A phenylalanine beside a loop of exposed backbone marked this site on the target, a DUF2316 family protein from Staphylococcus. All structures and binding effects here were a model's computed guesses, presumably reasonable but never measured.

Target: MLLTELQLQTTRHELHAHFEDATLSLEALATQLETSPKEARDILNMNMSHMNETLFYKRLQSLIELLNNNITQNGGTPKPYTYIHQIKMT

Starting 93-residue minibinder: SRRARRLRQLEELFRSKVEVAQDFYFTMVQRIRDATEDDADAAYDALAAALEKRLRKFRPKVTPRLFRKLRRVARRALREFRRELRAYLRAVA

The predicted pose of the binder on its target:
Amino acid sequence: MLLTELQLQTTRHELHAHFEDATLSLEALATQLETSPKEARDILNMNMSHMNETLFYKRLQSLIELLNNNITQNGGTPKPYTYIHQIKMT
Amino acid sequence: SRRARRLRQLEELFRSKVEVAQDFYFTMVQRIRDATEDDADAAYDALAAALEKRLRKFRPKVTPRLFRKLRRVARRALREFRRELRAYLRAVA
Repeated sequence: MLLTELQLQTTRHELHAHFEDATLSLEALATQLETSPKEARDILNMNMSHMNETLFYKRLQSLIELLNNNITQNGGTPKPYTYIHQIKMT
Repeated sequence: SRRARRLRQLEELFRSKVEVAQDFYFTMVQRIRDATEDDADAAYDALAAALEKRLRKFRPKVTPRLFRKLRRVARRALREFRRELRAYLRAVA
């Protein structure tokens, strides 16, 4: 999936905002993703430098689901993402 | 004790949020073509505001002793962030 740099920056802001609303540490998020804290941080920043695009978006979808579930469990309402819905909704 | 464990967990959560915030704002600067000192100053101010907001959220959940420690953690993170930003701008100039 090809996003422009503006779309990537918007998505980084949205991921950051969701992470801020969650009560998960980076380590806890990484554990639930079954990956390293470094990779979890790369995904939060939309950094694909060390991961193929298909795998990256698969893990991004898992990360978003974990954040949404945590926010909901805490009584919050997750906000929608502007540009990544097309890769997740199928 | 359960209270002591809960306070340690809150400290770990705060430190994690600080680390992720530092990385987020640093990434924002890295993605600016021909970033300037003004861009770095804006990122610093944004991080400072974000950490202050986080401290306010944690204040009612922790003891005064722990809160002072969290404030020191945030201040140290801001100093490190500014130092790293300056080094980055020098390297890409």

The binder's first helix lay across the site, with Lys17 and Val20 against target Phe19, while its second helix reached target Glu20. Each mutant was built on the best design so far, the reference. Residues below are the binder's unless assigned to the target.

With lysine in place of Ser16 and methionine in place of Phe24, the binder was predicted to bind far less strongly. Ser16 had hydrogen-bonded to the backbone of target Leu26, and Phe24 had rested against target Arg12, His13 and His16. No reliable pose emerged, perhaps because long, flexible chains replaced a small hydroxyl and a flat ring.

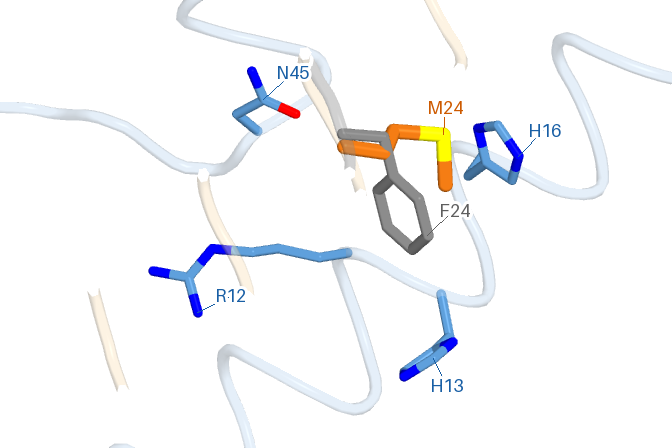
Methionine in place of Phe24, overlaid on the reference pose near target Arg12, His13 and His16 (old side chain gray, new orange, target blue). These views use one predicted model apiece and draw its polar contacts as dashes; the description keeps to bonds found in a majority of the models.

Introducing asparagine in place of Thr27 and leucine in place of Met28 gave much looser predicted binding. Thr27 had touched target Asn45, and Met28 target Gln9 and His13. The mutant could not be placed confidently, so the cause stayed unclear.

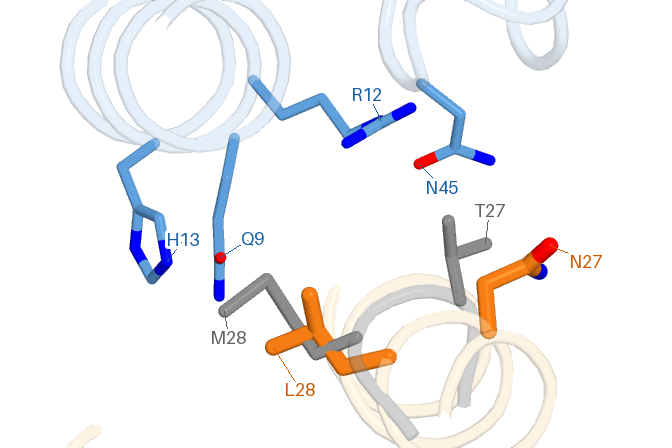
Leucine in place of Met28 and asparagine in place of Thr27, near target Gln9, His13 and Asn45.

With glutamine in place of Ser16, phenylalanine in place of Val20, leucine in place of Asp23 and serine in place of Thr27, predicted binding went sharply down. Val20 had nestled against target Phe19 and Leu26, where a ring may not fit. Leucine also could not reproduce Asp23's hydrogen bond to target Asn45.

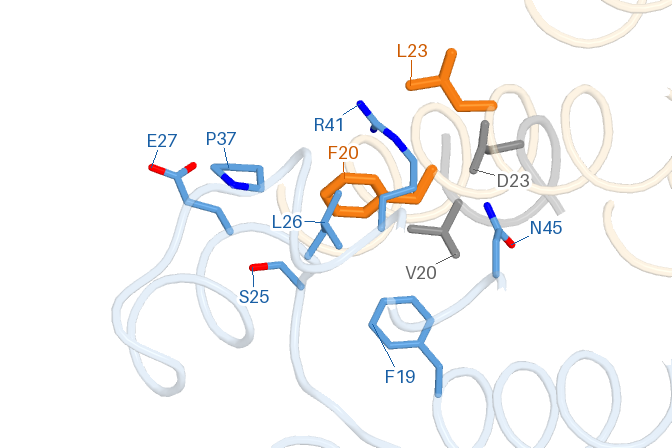
Phenylalanine in place of Val20 and leucine in place of Asp23, overlaid on the reference pose near target Phe19, Leu26 and Asn45.

Leucine in place of Val20 and serine in place of Thr27 probably made a much worse binder, by the prediction. Both mutations were conservative, yet no convincing complex formed. Leucine may have crowded target Phe19 and Leu26, though Thr27's lost methyl group could also have mattered.

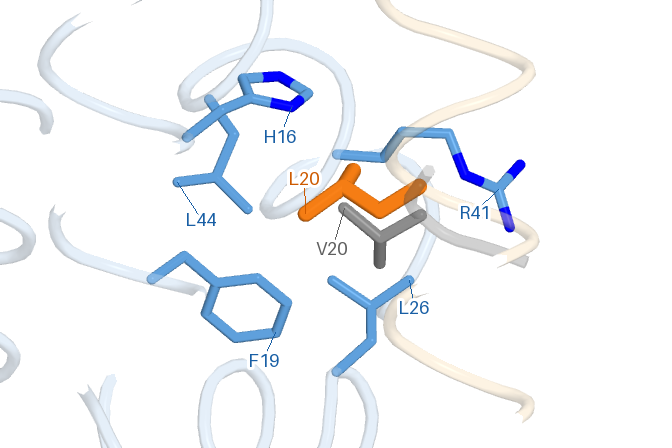
Leucine in place of Val20, near target Phe19 and Leu26.

With arginine in place of Ala42 and glutamate in place of Ala50, the binder far outperformed the reference in the model. On the second helix, Glu50 reached the target where alanine had not, hydrogen-bonding to target His16 and packing against it and target Glu20. That plausibly outweighed having two acids close together. Arg42 made no lasting contact, but neither mutation was tested alone. Both were carried forward.

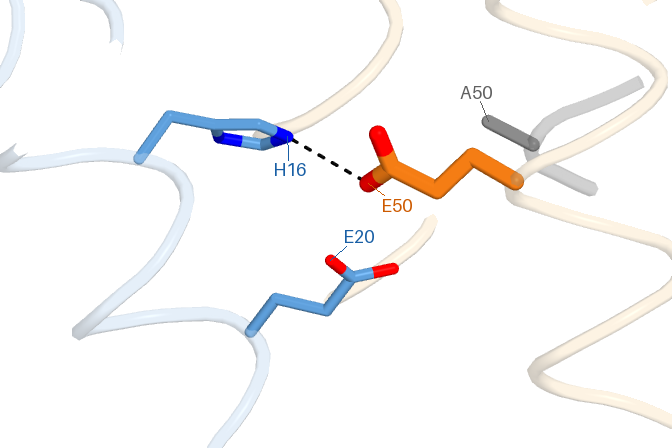
Glutamate in place of Ala50, near target His16 and Glu20.

Relative to this new reference, threonine in place of Ser16 and asparagine in place of Lys17 made a far poorer predicted binder. Lys17 had lain along target Phe19 and hydrogen-bonded to the backbone of target Phe19, Ala22 and Leu24. Lysine's charged tip suits clustered carbonyl oxygens, and asparagine was probably too short to reach them.

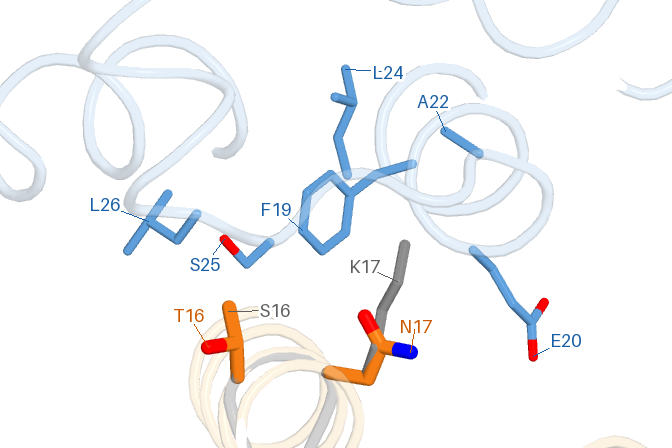
Asparagine in place of Lys17 and threonine in place of Ser16, overlaid on the reference pose near target Phe19, Ala22 and Leu24.

Given valine in place of Leu13, arginine in place of Val20, leucine in place of Ala21 and alanine in place of Phe24, the binder was expected to bind far less strongly. Leu13 had covered target Leu24 and Ser25, while Ala21 only grazed target His16. Removing Phe24's ring and putting a charge in Val20's hydrophobic niche were both plausible causes.

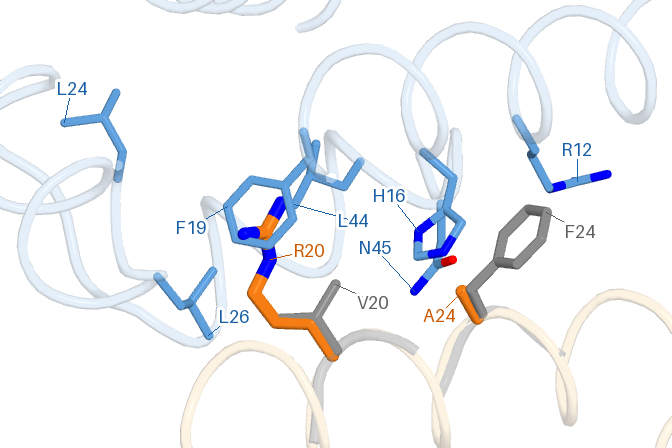
Alanine in place of Phe24 and arginine in place of Val20, overlaid on the reference pose near target His16, Phe19 and Leu26.

Introducing alanine in place of Asp23, lysine in place of Tyr25, histidine in place of Lys53 and lysine in place of Arg54 gave much looser modelled binding. Tyr25 and Lys53 had scarcely engaged the target. Suspicion therefore fell on losing Asp23's contacts with target Arg41 and Asn45, or Arg54's bond to the backbone of target Glu20.

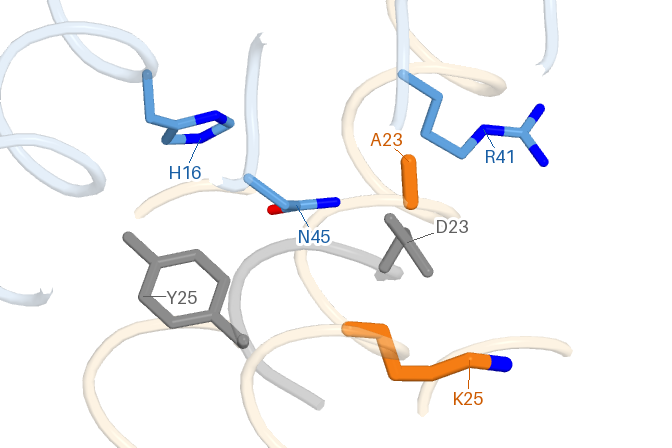
Alanine in place of Asp23 and lysine in place of Tyr25, overlaid on the reference pose near target His16, Arg41 and Asn45.

With alanine in place of Glu50 and leucine in place of Arg54, predicted binding went down. The binder still docked, but these positions lost their hydrogen bonds to target His16 and Glu20. Lys57 picked up the backbone of target Glu20, apparently without making up the difference.

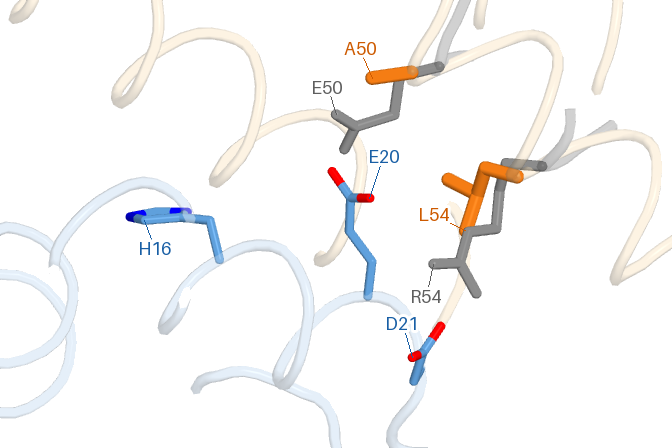
Alanine in place of Glu50 and leucine in place of Arg54, near target His16 and Glu20.

For methionine in place of Lys17, alanine in place of Asp23, lysine in place of Glu50 and histidine in place of Arg54, the computed verdict was a much worse binder. No dependable pose remained, plausibly because hydrogen-bonding groups changed on both helices. Methionine has roughly lysine's reach but cannot donate to the target's backbone.

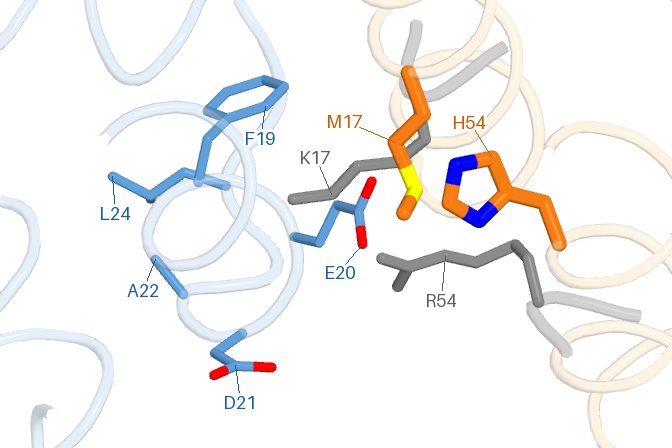
Methionine in place of Lys17 and histidine in place of Arg54, near target Phe19, Glu20 and Ala22.

With phenylalanine in place of Val20, serine in place of Arg31, phenylalanine in place of Glu50 and leucine in place of Arg54, the binder was predicted to underperform the reference badly. Arg31's salt bridge to target Glu5 and Glu50's bond to target His16 were no longer possible, and position 20 may again have been overcrowded.

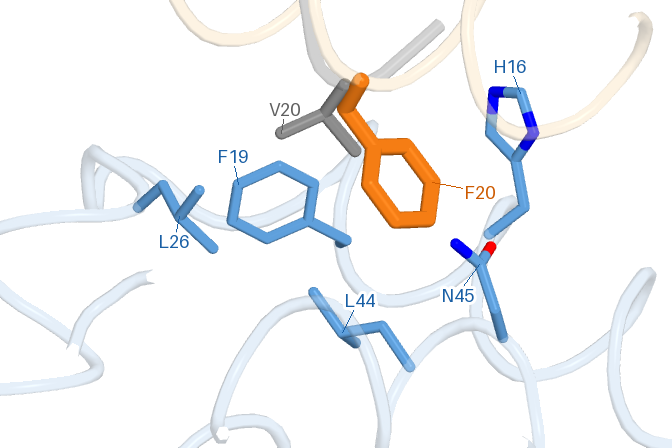
Phenylalanine in place of Val20, near target Phe19 and Leu26.

Relative to the reference, glutamine in place of Thr27 and arginine in place of Lys53 made a better predicted binder. Gln27 kept the contact with target Asn45, while Arg53 formed a salt bridge to target Glu20 that lysine had not. Arginine's longer reach may explain the gain, which came despite Arg31 losing its bridge to target Glu5. Both mutations were kept.

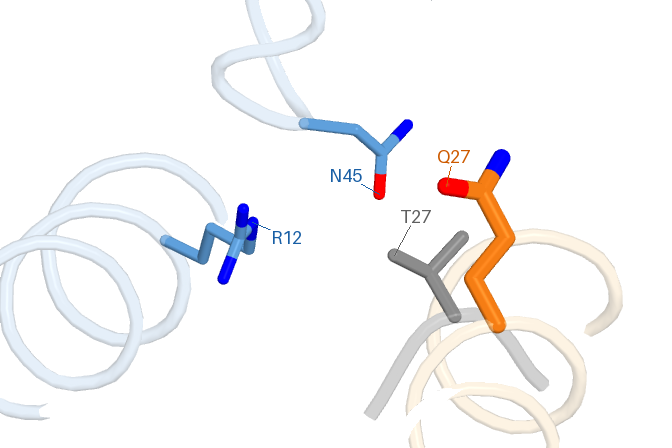
Glutamine in place of Thr27, near target Arg12 and Asn45.

Given isoleucine in place of Val20, asparagine in place of Phe24, threonine in place of Tyr25 and lysine in place of Arg54, the binder was predicted to bind far less strongly. Small, polar asparagine probably could not cover target Arg12, His13 and His16 as the ring had, and even isoleucine may have been too large beside target Phe19.

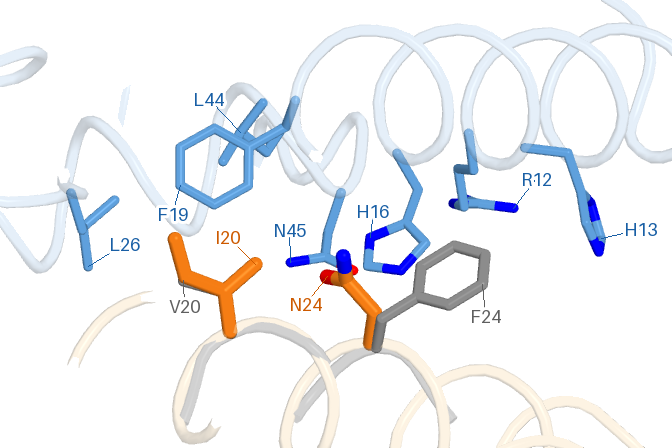
Isoleucine in place of Val20 and asparagine in place of Phe24, overlaid on the reference pose near target His13, His16 and Phe19.

Introducing tryptophan in place of Glu19, histidine in place of Asp23, leucine in place of Gln27 and threonine in place of Lys57 gave much looser computed binding. Glu19 had paired with target Arg41, Asp23 had touched that same arginine, and Lys57 had paired with target Asp21. Losing these complementary charges was a likely cause.

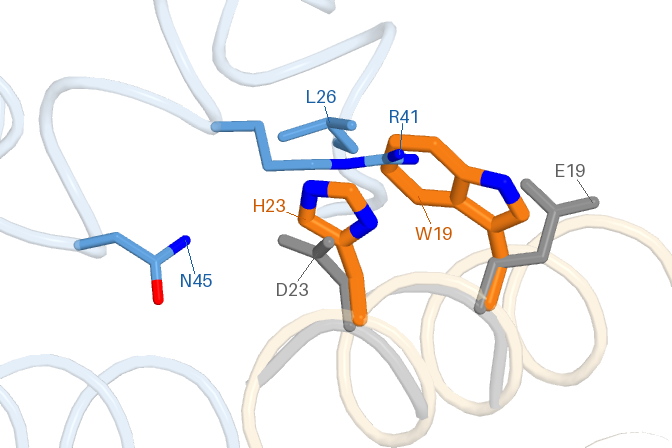
Tryptophan in place of Glu19 and histidine in place of Asp23, overlaid on the reference pose near target Arg41 and Asn45.

With aspartate in place of Glu11, glutamate in place of Met28, leucine in place of Arg54 and arginine in place of Ala91, predicted binding went up. Glu28 kept methionine's contact with target His13 and added a salt bridge to target Arg12, the likeliest benefit, since the other new residues made no persistent contact. Gln27 let go of target Asn45, and Arg54's hold on target Glu20 seemed dispensable here. All four mutations entered the reference.

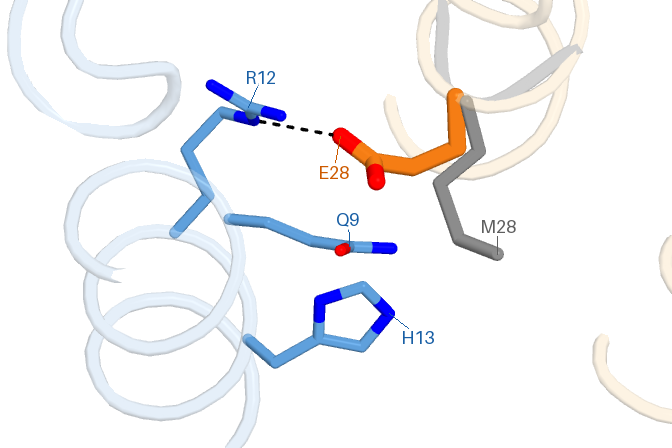
Glutamate in place of Met28, near target Arg12 and His13.

Tryptophan in place of Leu13 and threonine in place of Phe24 probably made a much worse binder, according to the model. Leu13 had fitted against the target's loop at Thr23, Leu24 and Ser25. Tryptophan may have been too bulky there, and position 24 had again lost its ring.

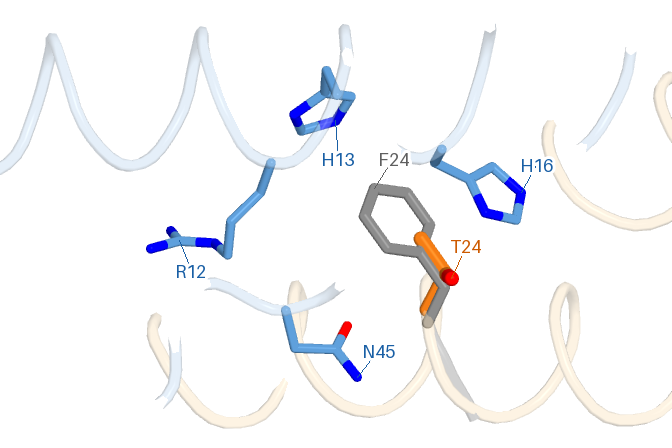
Threonine in place of Phe24, overlaid on the reference pose near target Arg12, His13 and His16.

With tyrosine in place of both Phe24 and Lys57, the binder roughly matched the reference in predicted binding. Tyr24 preserved the packing against target Arg12, His13 and His16, suggesting that either ring served. Tyr57 touched target Thr23 instead of bonding to target Glu20 and Asp21, and Lys17, Glu28 and Arg31 lost some contact. Neither mutation was kept.

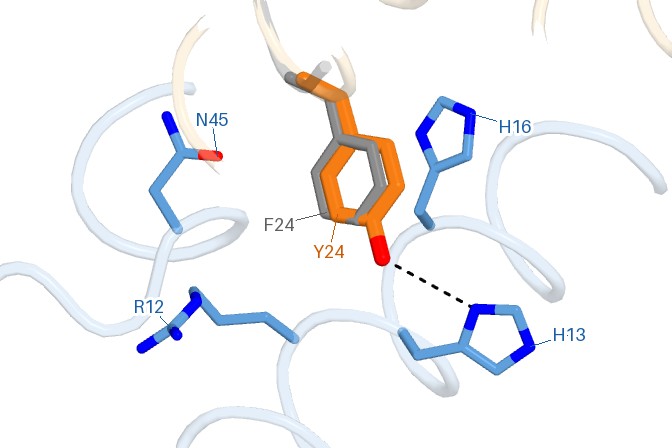
Tyrosine in place of Phe24, near target Arg12, His13 and His16.

The best design, predicted to bind far better than the start, thus carried Asp11, Gln27, Glu28, Arg42, Glu50, Arg53, Leu54 and Arg91.

Final sequence: SRRARRLRQLDELFRSKVEVAQDFYFQEVQRIRDATEDDADRAYDALAAELERLLRKFRPKVTPRLFRKLRRVARRALREFRRELRAYLRRVA

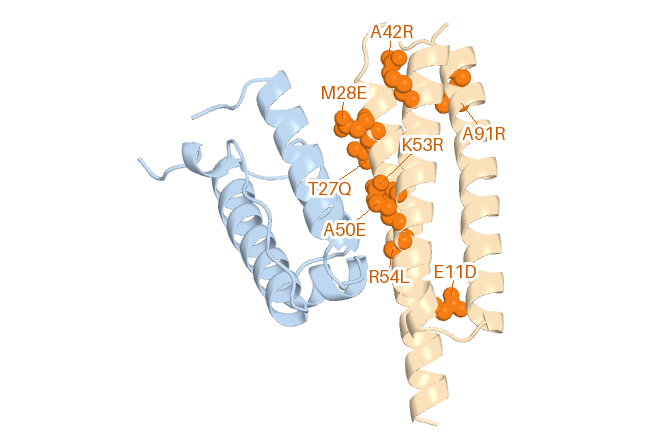
The final complex, with the target pale blue, the binder pale orange and side chains that differ from the start as orange spheres.

Overall, the predictions favored keeping the first helix's central contacts: leucine at 13 and serine at 16 along the target's loop, lysine at 17 for its backbone, compact valine at 20 against target Phe19 and Leu26, and an aromatic ring at 24 over target Arg12, His13 and His16. Around these, they favored polar partners: acids at 19 and 23 for target Arg41, glutamate at 28 for target Arg12, glutamate at 50 for target His16, and arginine at 53 for target Glu20. Positions 27, 54 and 57 looked more forgiving. They disfavored mutants that enlarged Val20, removed the ring at 24, or replaced Leu13, Ser16, Lys17 or Asp23, although mutations always came in groups, so each single-position preference remained an inference.